Interviewer: How does a small protein grip a patch where nonpolar side chains sit among charged groups and exposed backbone? That is the problem at this helix-and-loop site on a GGDEF domain-containing protein from Streptomyces.

The target sequence is: MDTRVLTVLLAVGWAVHAAFLTHRLGFARRDPLTKLLTRDWWEVRARRIIRRHPNAVVVMLDLDDLKVLNDTFGHEAGDTALVAVAERLTAWCGTAGVAARVGGDEFVAVITDPNATSGLPALTAVLQQPLSYDEQTVPLAASVGACHVADLPARALTHALKAADLAMYSVKGHSRRNR

The starting minibinder, of 65 residues, is: MSIKEKLQEFRERLSESENLEEAEQVQKEFQQYIEQQDDLDDEEDMKGILSLNRKVKAKIAAFRQ

Co-folded model of the target and the binder:
Amino acid sequence: MDTRVLTVLLAVGWAVHAAFLTHRLGFARRDPLTKLLTRDWWEVRARRIIRRHPNAVVVMLDLDDLKVLNDTFGHEAGDTALVAVAERLTAWCGTAGVAARVGGDEFVAVITDPNATSGLPALTAVLQQPLSYDEQTVPLAASVGACHVADLPARALTHALKAADLAMYSVKGHSRRNR
Amino acid sequence: MSIKEKLQEFRERLSESENLEEAEQVQKEFQQYIEQQDDLDDEEDMKGILSLNRKVKAKIAAFRQ
Repeated sequence: MDTRVLTVLLAVGWAVHAAFLTHRLGFARRDPLTKLLTRDWWEVRARRIIRRHPNAVVVMLDLDDLKVLNDTFGHEAGDTALVAVAERLTAWCGTAGVAARVGGDEFVAVITDPNATSGLPALTAVLQQPLSYDEQTVPLAASVGACHVADLPARALTHALKAADLAMYSVKGHSRRNR
Repeated sequence: MSIKEKLQEFRERLSESENLEEAEQVQKEFQQYIEQQDDLDDEEDMKGILSLNRKVKAKIAAFRQ
């Protein structure tokens, strides 16, 4: 076999193998409903961002009463709500950050600088814009918490997520964990 | 030693700091201690950590003037 032919066949084989691995990693990387990153892949990106950007902000949010929404308007309405929140969160992040869906109704984001977005105060209003579904206006409620990484003694993602979680539950008026 | 007890130790050492070098040493040790903590599940511990970090930064800023 000509050495040039063998070299081409090996290069094609490697390219096919790399494409297959990339496709499999893509499925593992993204939530099939919202197309956001899954938790594990988001955490890799988030750790890099908070290490490199001292003004980084970690955001945690959930949709309030998604079960009630599903029970009232059906599960397809709930899925549409999750997709809408993912799109709004992605648009809010822009090029400044990256978002993930980490649970059924839970999302996270990390941004390099809050000044590169419409700002943290605007986020809740953006997420809570009513959803138009099946000719109905479906109300959305979201609880949002954030941690400016600069407020932490060490730039650890797990600490930022816990601080953001604390802030999210304080906004809800939930202090049942401490009562 | 619990996180609460360790935070109190750092608070006392910060209070006793009389110059920039001493305050920066407290900051370094505080940061290293927190980096080693995987379990920051207690809400009051997290509040204490955030509060102490703010105080450490403020004292260092004061010495740098």

Designer: It has to cover the nonpolar surface without leaving polar groups buried and unpaired. Every structure and binding outcome we discuss is computed, not measured. Each variant makes one replacement in the incumbent, the best design so far, and is compared with it.

Interviewer: What happens with Leu40 to Phe, in the binder's loop between helices 2 and 3?

Designer: Predicted binding is weaker, so Leu stays. Both side chains rest against the target's His159. The ring finds no new partner, and may be harder to accommodate.

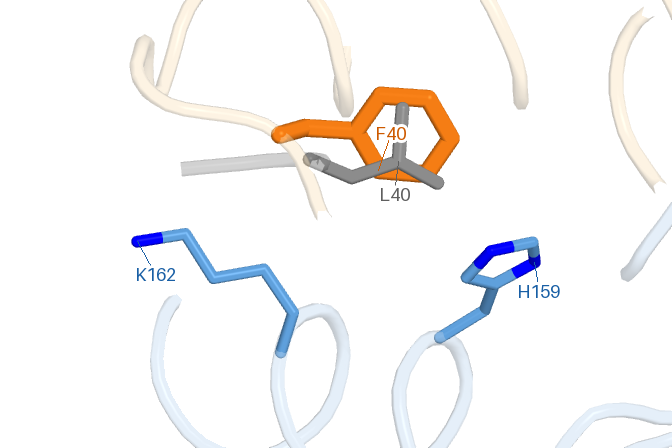
Leu40 to Phe beside target His159 and Lys162, with the old side chain gray, the new one orange and target residues blue. These views use one predicted model apiece and draw its polar contacts as dashes; the text goes by what most predictions agree on, which may be fewer bonds.

Interviewer: And Leu40 to Val?

Designer: That is predicted to improve binding, and the variant becomes the incumbent. Val keeps the contact with target His159, while the binder's Met46 now also reaches target Leu166. Perhaps a smaller loop residue lets the neighboring helix settle more snugly.

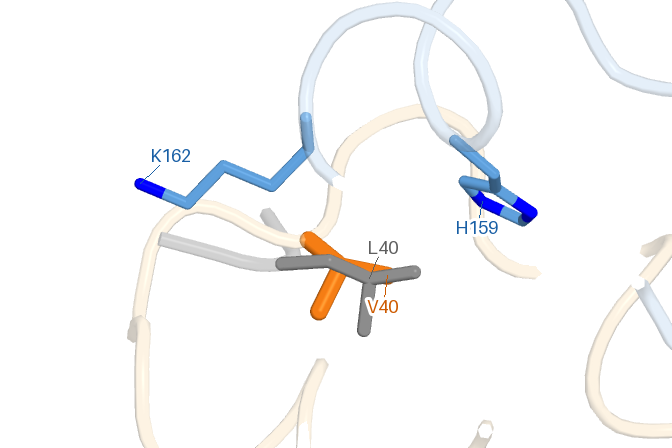
Leu40 to Val, with target His159 and Lys162.

Interviewer: How does Lys57 to Arg fare, in the binder's helix 3?

Designer: It gives a poorer predicted binder, and Lys remains. Arg preserves the hydrogen bond to the backbone of target Ala150 and adds a salt bridge with target Asp151. That looks favorable, so the contacts do not explain the loss.

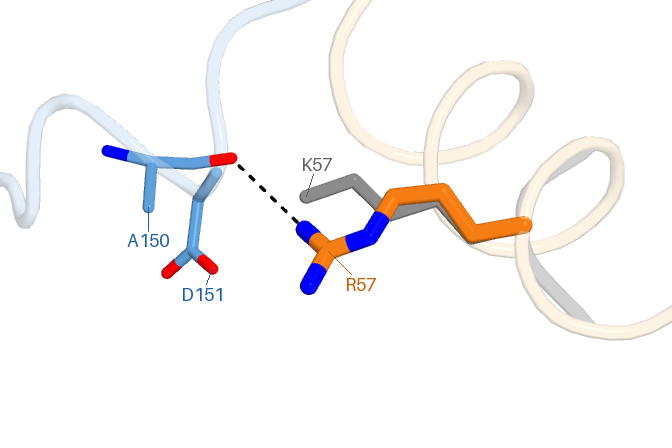
Lys57 to Arg, with target Ala150 and Asp151.

Interviewer: What about Gln37 to His, in the binder's loop?

Designer: It is predicted to be strongly deleterious, so Gln is kept. Either residue hydrogen-bonds to target His159 through its own backbone. The side chain seems to matter for a reason that this bond does not reveal.

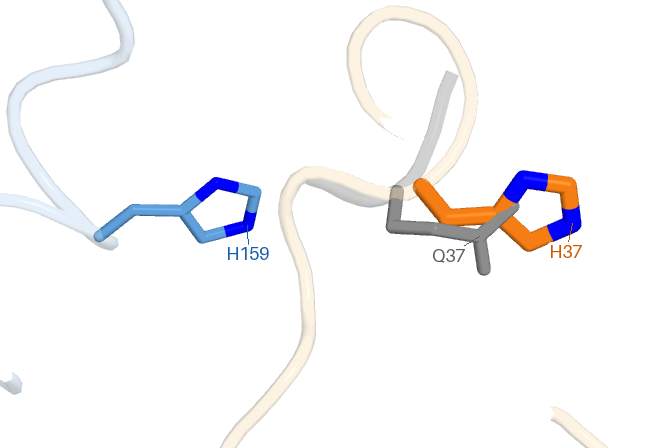
Gln37 to His, with target His159.

Interviewer: What does Ile34 to Met do in the binder's helix 2?

Designer: This variant is predicted to bind better and takes over as incumbent. Ile lies against target Pro153, whereas Met touches both Pro153 and His159. The longer, flexible chain plausibly spans the two well enough to outweigh a loosened contact between binder Glu35 and target Ala154.

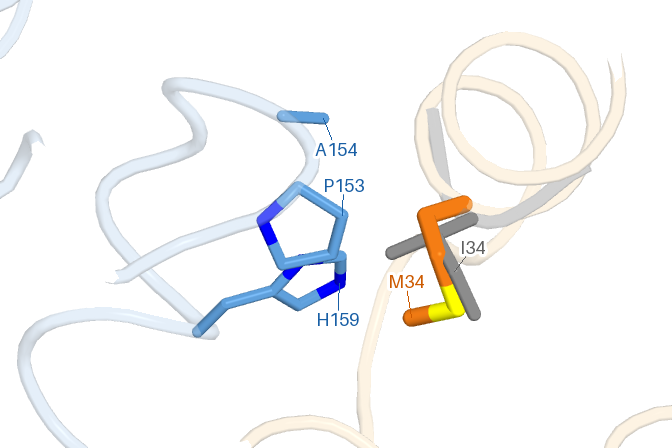
Ile34 to Met, with target Pro153, Ala154 and His159.

Interviewer: And Gln31 to Ser, on the same helix?

Designer: The replacement is predicted to be neutral, and is not carried forward. Gln leans on target Pro153, while Ser hydrogen-bonds to that proline's backbone. One interaction may roughly pay for the other.

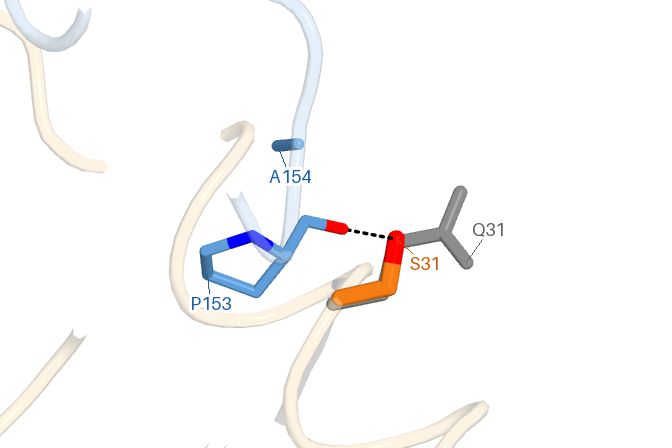
Gln31 to Ser, with target Pro153 and Ala154.

Interviewer: What comes of Met46 to Leu, in the binder's helix 3?

Designer: Predicted binding is much weaker, so Met stays. Met nestles among the target's His159, Lys162, Ala163 and Leu166, but Leu retains only Lys162 and Ala163. Both are hydrophobic, which suggests that the reach of the unbranched chain is what counts.

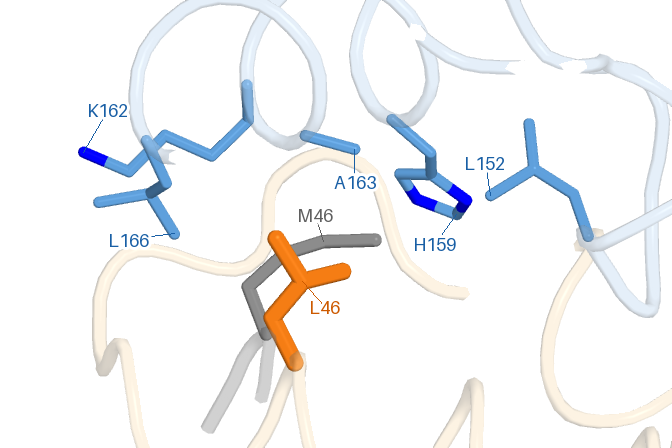
Met46 to Leu, with target Leu152, His159, Lys162, Ala163 and Leu166.

Interviewer: How about Asn53 to Asp, further along that helix?

Designer: It is predicted to impair binding severely, and Asn is retained. Asn hydrogen-bonds to the backbone of target Asp151 and touches target Pro153. The variant cannot be placed reliably, so its contacts are unknown. Asp has a similar shape but lacks the amide's hydrogen-bond donor, and its charge might also be repelled by Asp151.

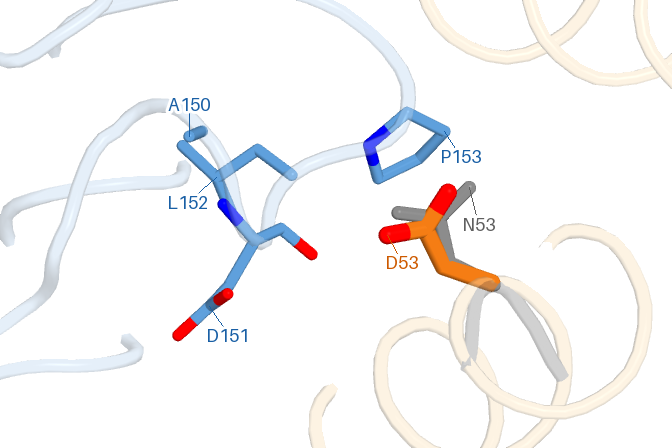
Asn53 to Asp, overlaid on the incumbent's pose, with target Ala150, Asp151, Leu152 and Pro153.

Interviewer: What is the result of Phe30 to Glu, in the binder's helix 2?

Designer: A far poorer predicted binder, which leaves Phe in place. Both residues contact target Pro153, so the difference probably lies in the quality of that contact. An aromatic face pairs well with a proline ring, whereas a carboxylate is costly to shield from water.

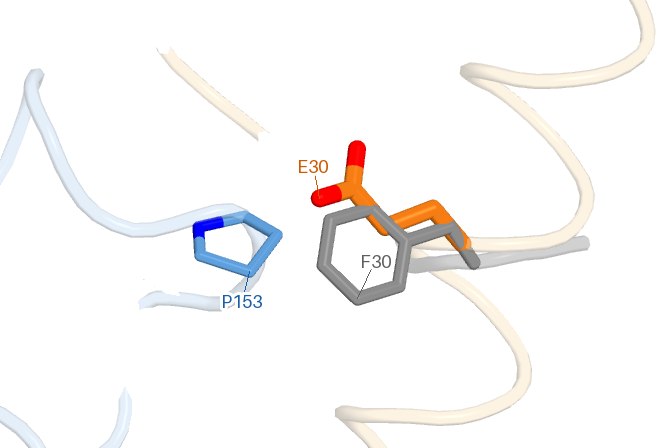
Phe30 to Glu, with target Pro153.

Interviewer: Back in helix 3, what about Met46 to Lys?

Designer: That variant is predicted to bind far worse and is set aside. No dependable arrangement of the complex emerges. Lys is long and unbranched like Met, but it would presumably bring a positive charge onto the target's nonpolar Ala163 and Leu166, close to the like charge of its Lys162.

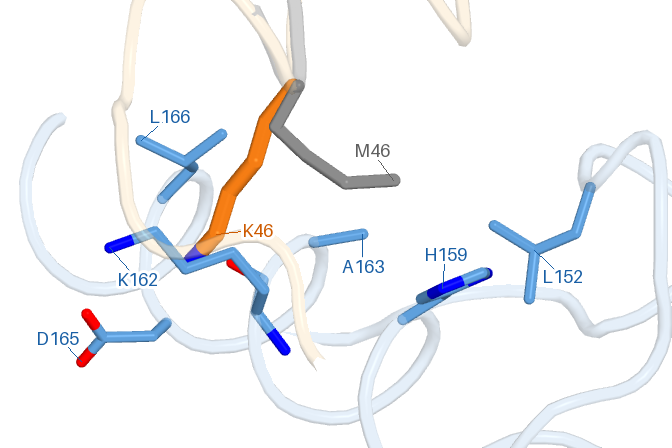
Met46 to Lys, overlaid on the incumbent's pose, with target residues including His159, Lys162, Ala163 and Leu166.

Interviewer: And the binder's Gln31 to Asp?

Designer: It is predicted to be highly deleterious, so Gln stays. Gln contacts target Pro153, but with Asp the binder's position becomes uncertain. Since Ser is tolerated, shortening alone is an unlikely cause. The negative charge may be responsible, or Asp's poor fit within helices.

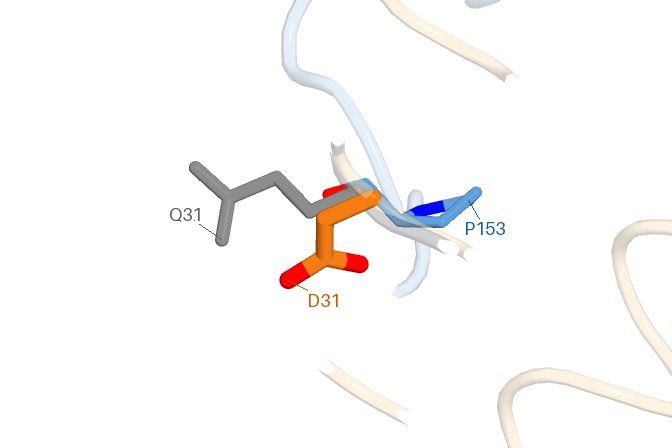
Gln31 to Asp, with target Pro153.

Interviewer: What follows from Leu50 to Asp, in the binder's helix 3?

Designer: Predicted binding is far weaker, and Leu is kept. Leu only grazes the target's Asp151, Leu152 and Ala163, yet the variant has no trustworthy placement. A carboxylate may be unwelcome among those acidic and nonpolar neighbors, or it may destabilize the binder's own fold.

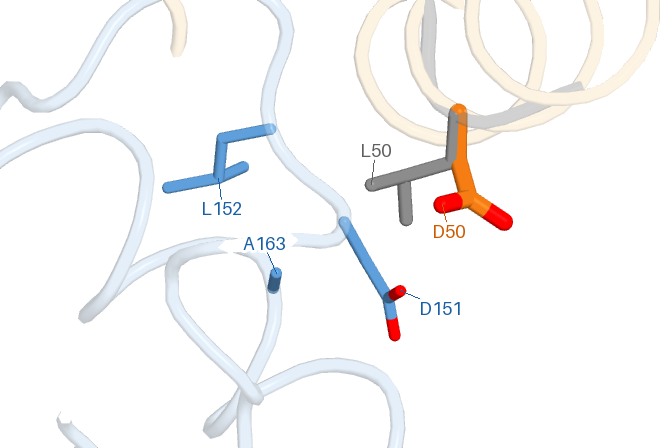
Leu50 to Asp, overlaid on the incumbent's pose, with target Asp151, Leu152 and Ala163.

Interviewer: How does Glu35 to Lys turn out, in the binder's helix 2?

Designer: Predicted binding is about the same, and the incumbent keeps Glu. Either side chain merely brushes target Ala154, so the position is probably too peripheral for a charge reversal to matter.

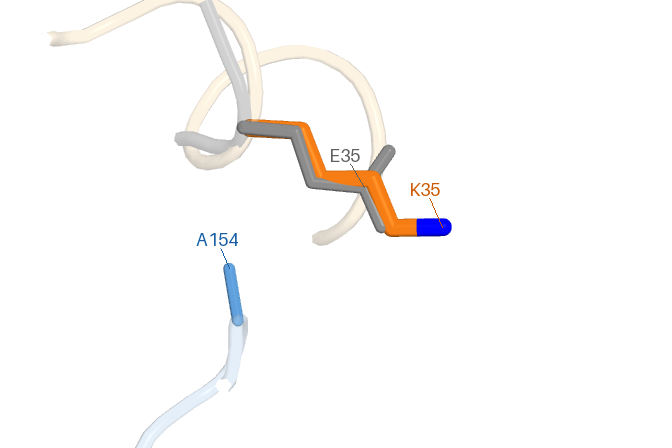
Glu35 to Lys, with target Ala154.

Interviewer: What about Val40 to Trp, in the binder's loop?

Designer: It is predicted to impair binding greatly, so Val remains. Trp keeps the contact with target His159, and adds both packing and a backbone hydrogen bond to target Lys162. However, the backbone of binder Asp38 loses its hydrogen bond to target Thr158, and that of binder Asp41 loses its bond to Lys162. Taken with Phe, Leu and Val, this suggests that bulk here disturbs the seating of the loop.

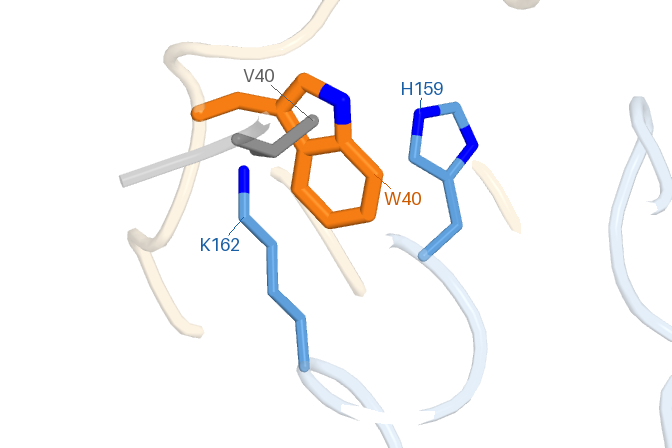
Val40 to Trp, with target His159 and Lys162.

Interviewer: And Glu43 to Asp, in the binder's helix 3?

Designer: The replacement is predicted to be beneficial and joins the incumbent. Glu sits near the like charge of target Asp165. Asp instead forms a salt bridge with target Lys162, while preserving the contact with target Leu166. Shortening the chain by one carbon appears to trade repulsion for attraction.

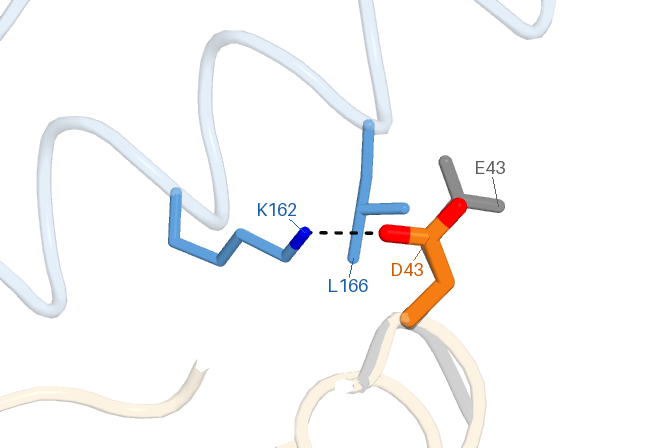
Glu43 to Asp, with target Lys162 and Leu166.

Interviewer: Which design is best overall?

Designer: The one combining Leu40 to Val, Ile34 to Met and Glu43 to Asp. It is predicted to bind far better than the start, and its interface is modelled with confidence. In this complex, binder Met34 still touches target Pro153 but no longer His159, so that extra contact is a tentative explanation for its benefit.

Its sequence is: MSIKEKLQEFRERLSESENLEEAEQVQKEFQQYMEQQDDVDDDEDMKGILSLNRKVKAKIAAFRQ

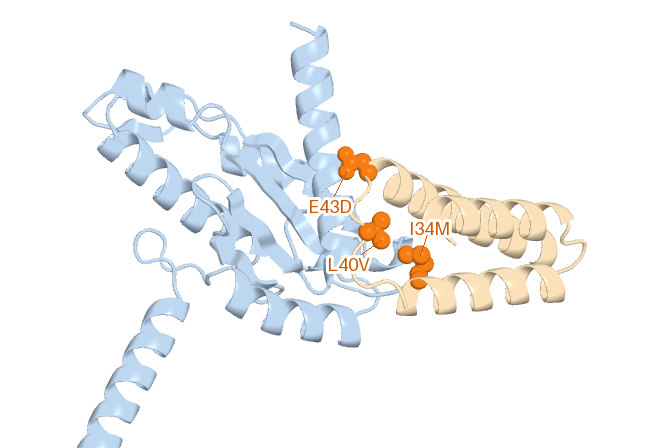
The whole final complex, with the target pale blue, the binder pale orange and side chains that differ from the start as orange spheres.

Interviewer: So what does this target want from a binder?

Designer: Around the target's Pro153, the predictions favor an uncharged cover from the binder: aromatic Phe30, flexible Met34, hydrophobic Ile49, and Gln or Ser at 31. Binder Asn53 and Lys57 supply hydrogen-bond donors for the adjacent target backbone.

Against the target helix running from Thr158 to Leu166, they favor a long, uncharged Met at binder position 46, with the binder's short Asp43 pairing with target Lys162 and its Lys47 resting on target Leu166. The binder's loop hydrogen-bonds through the backbone of Gln37, Asp38 and Asp41, and does best with a compact Val at 40.

On the binder, the predictions argue against acidic replacements at 30, 31, 50 and 53, aromatic bulk at 40, Leu or Lys at 46, His at 37 and Arg at 57. They favor matching each side chain's length and charge to its surroundings over simply adding contacts.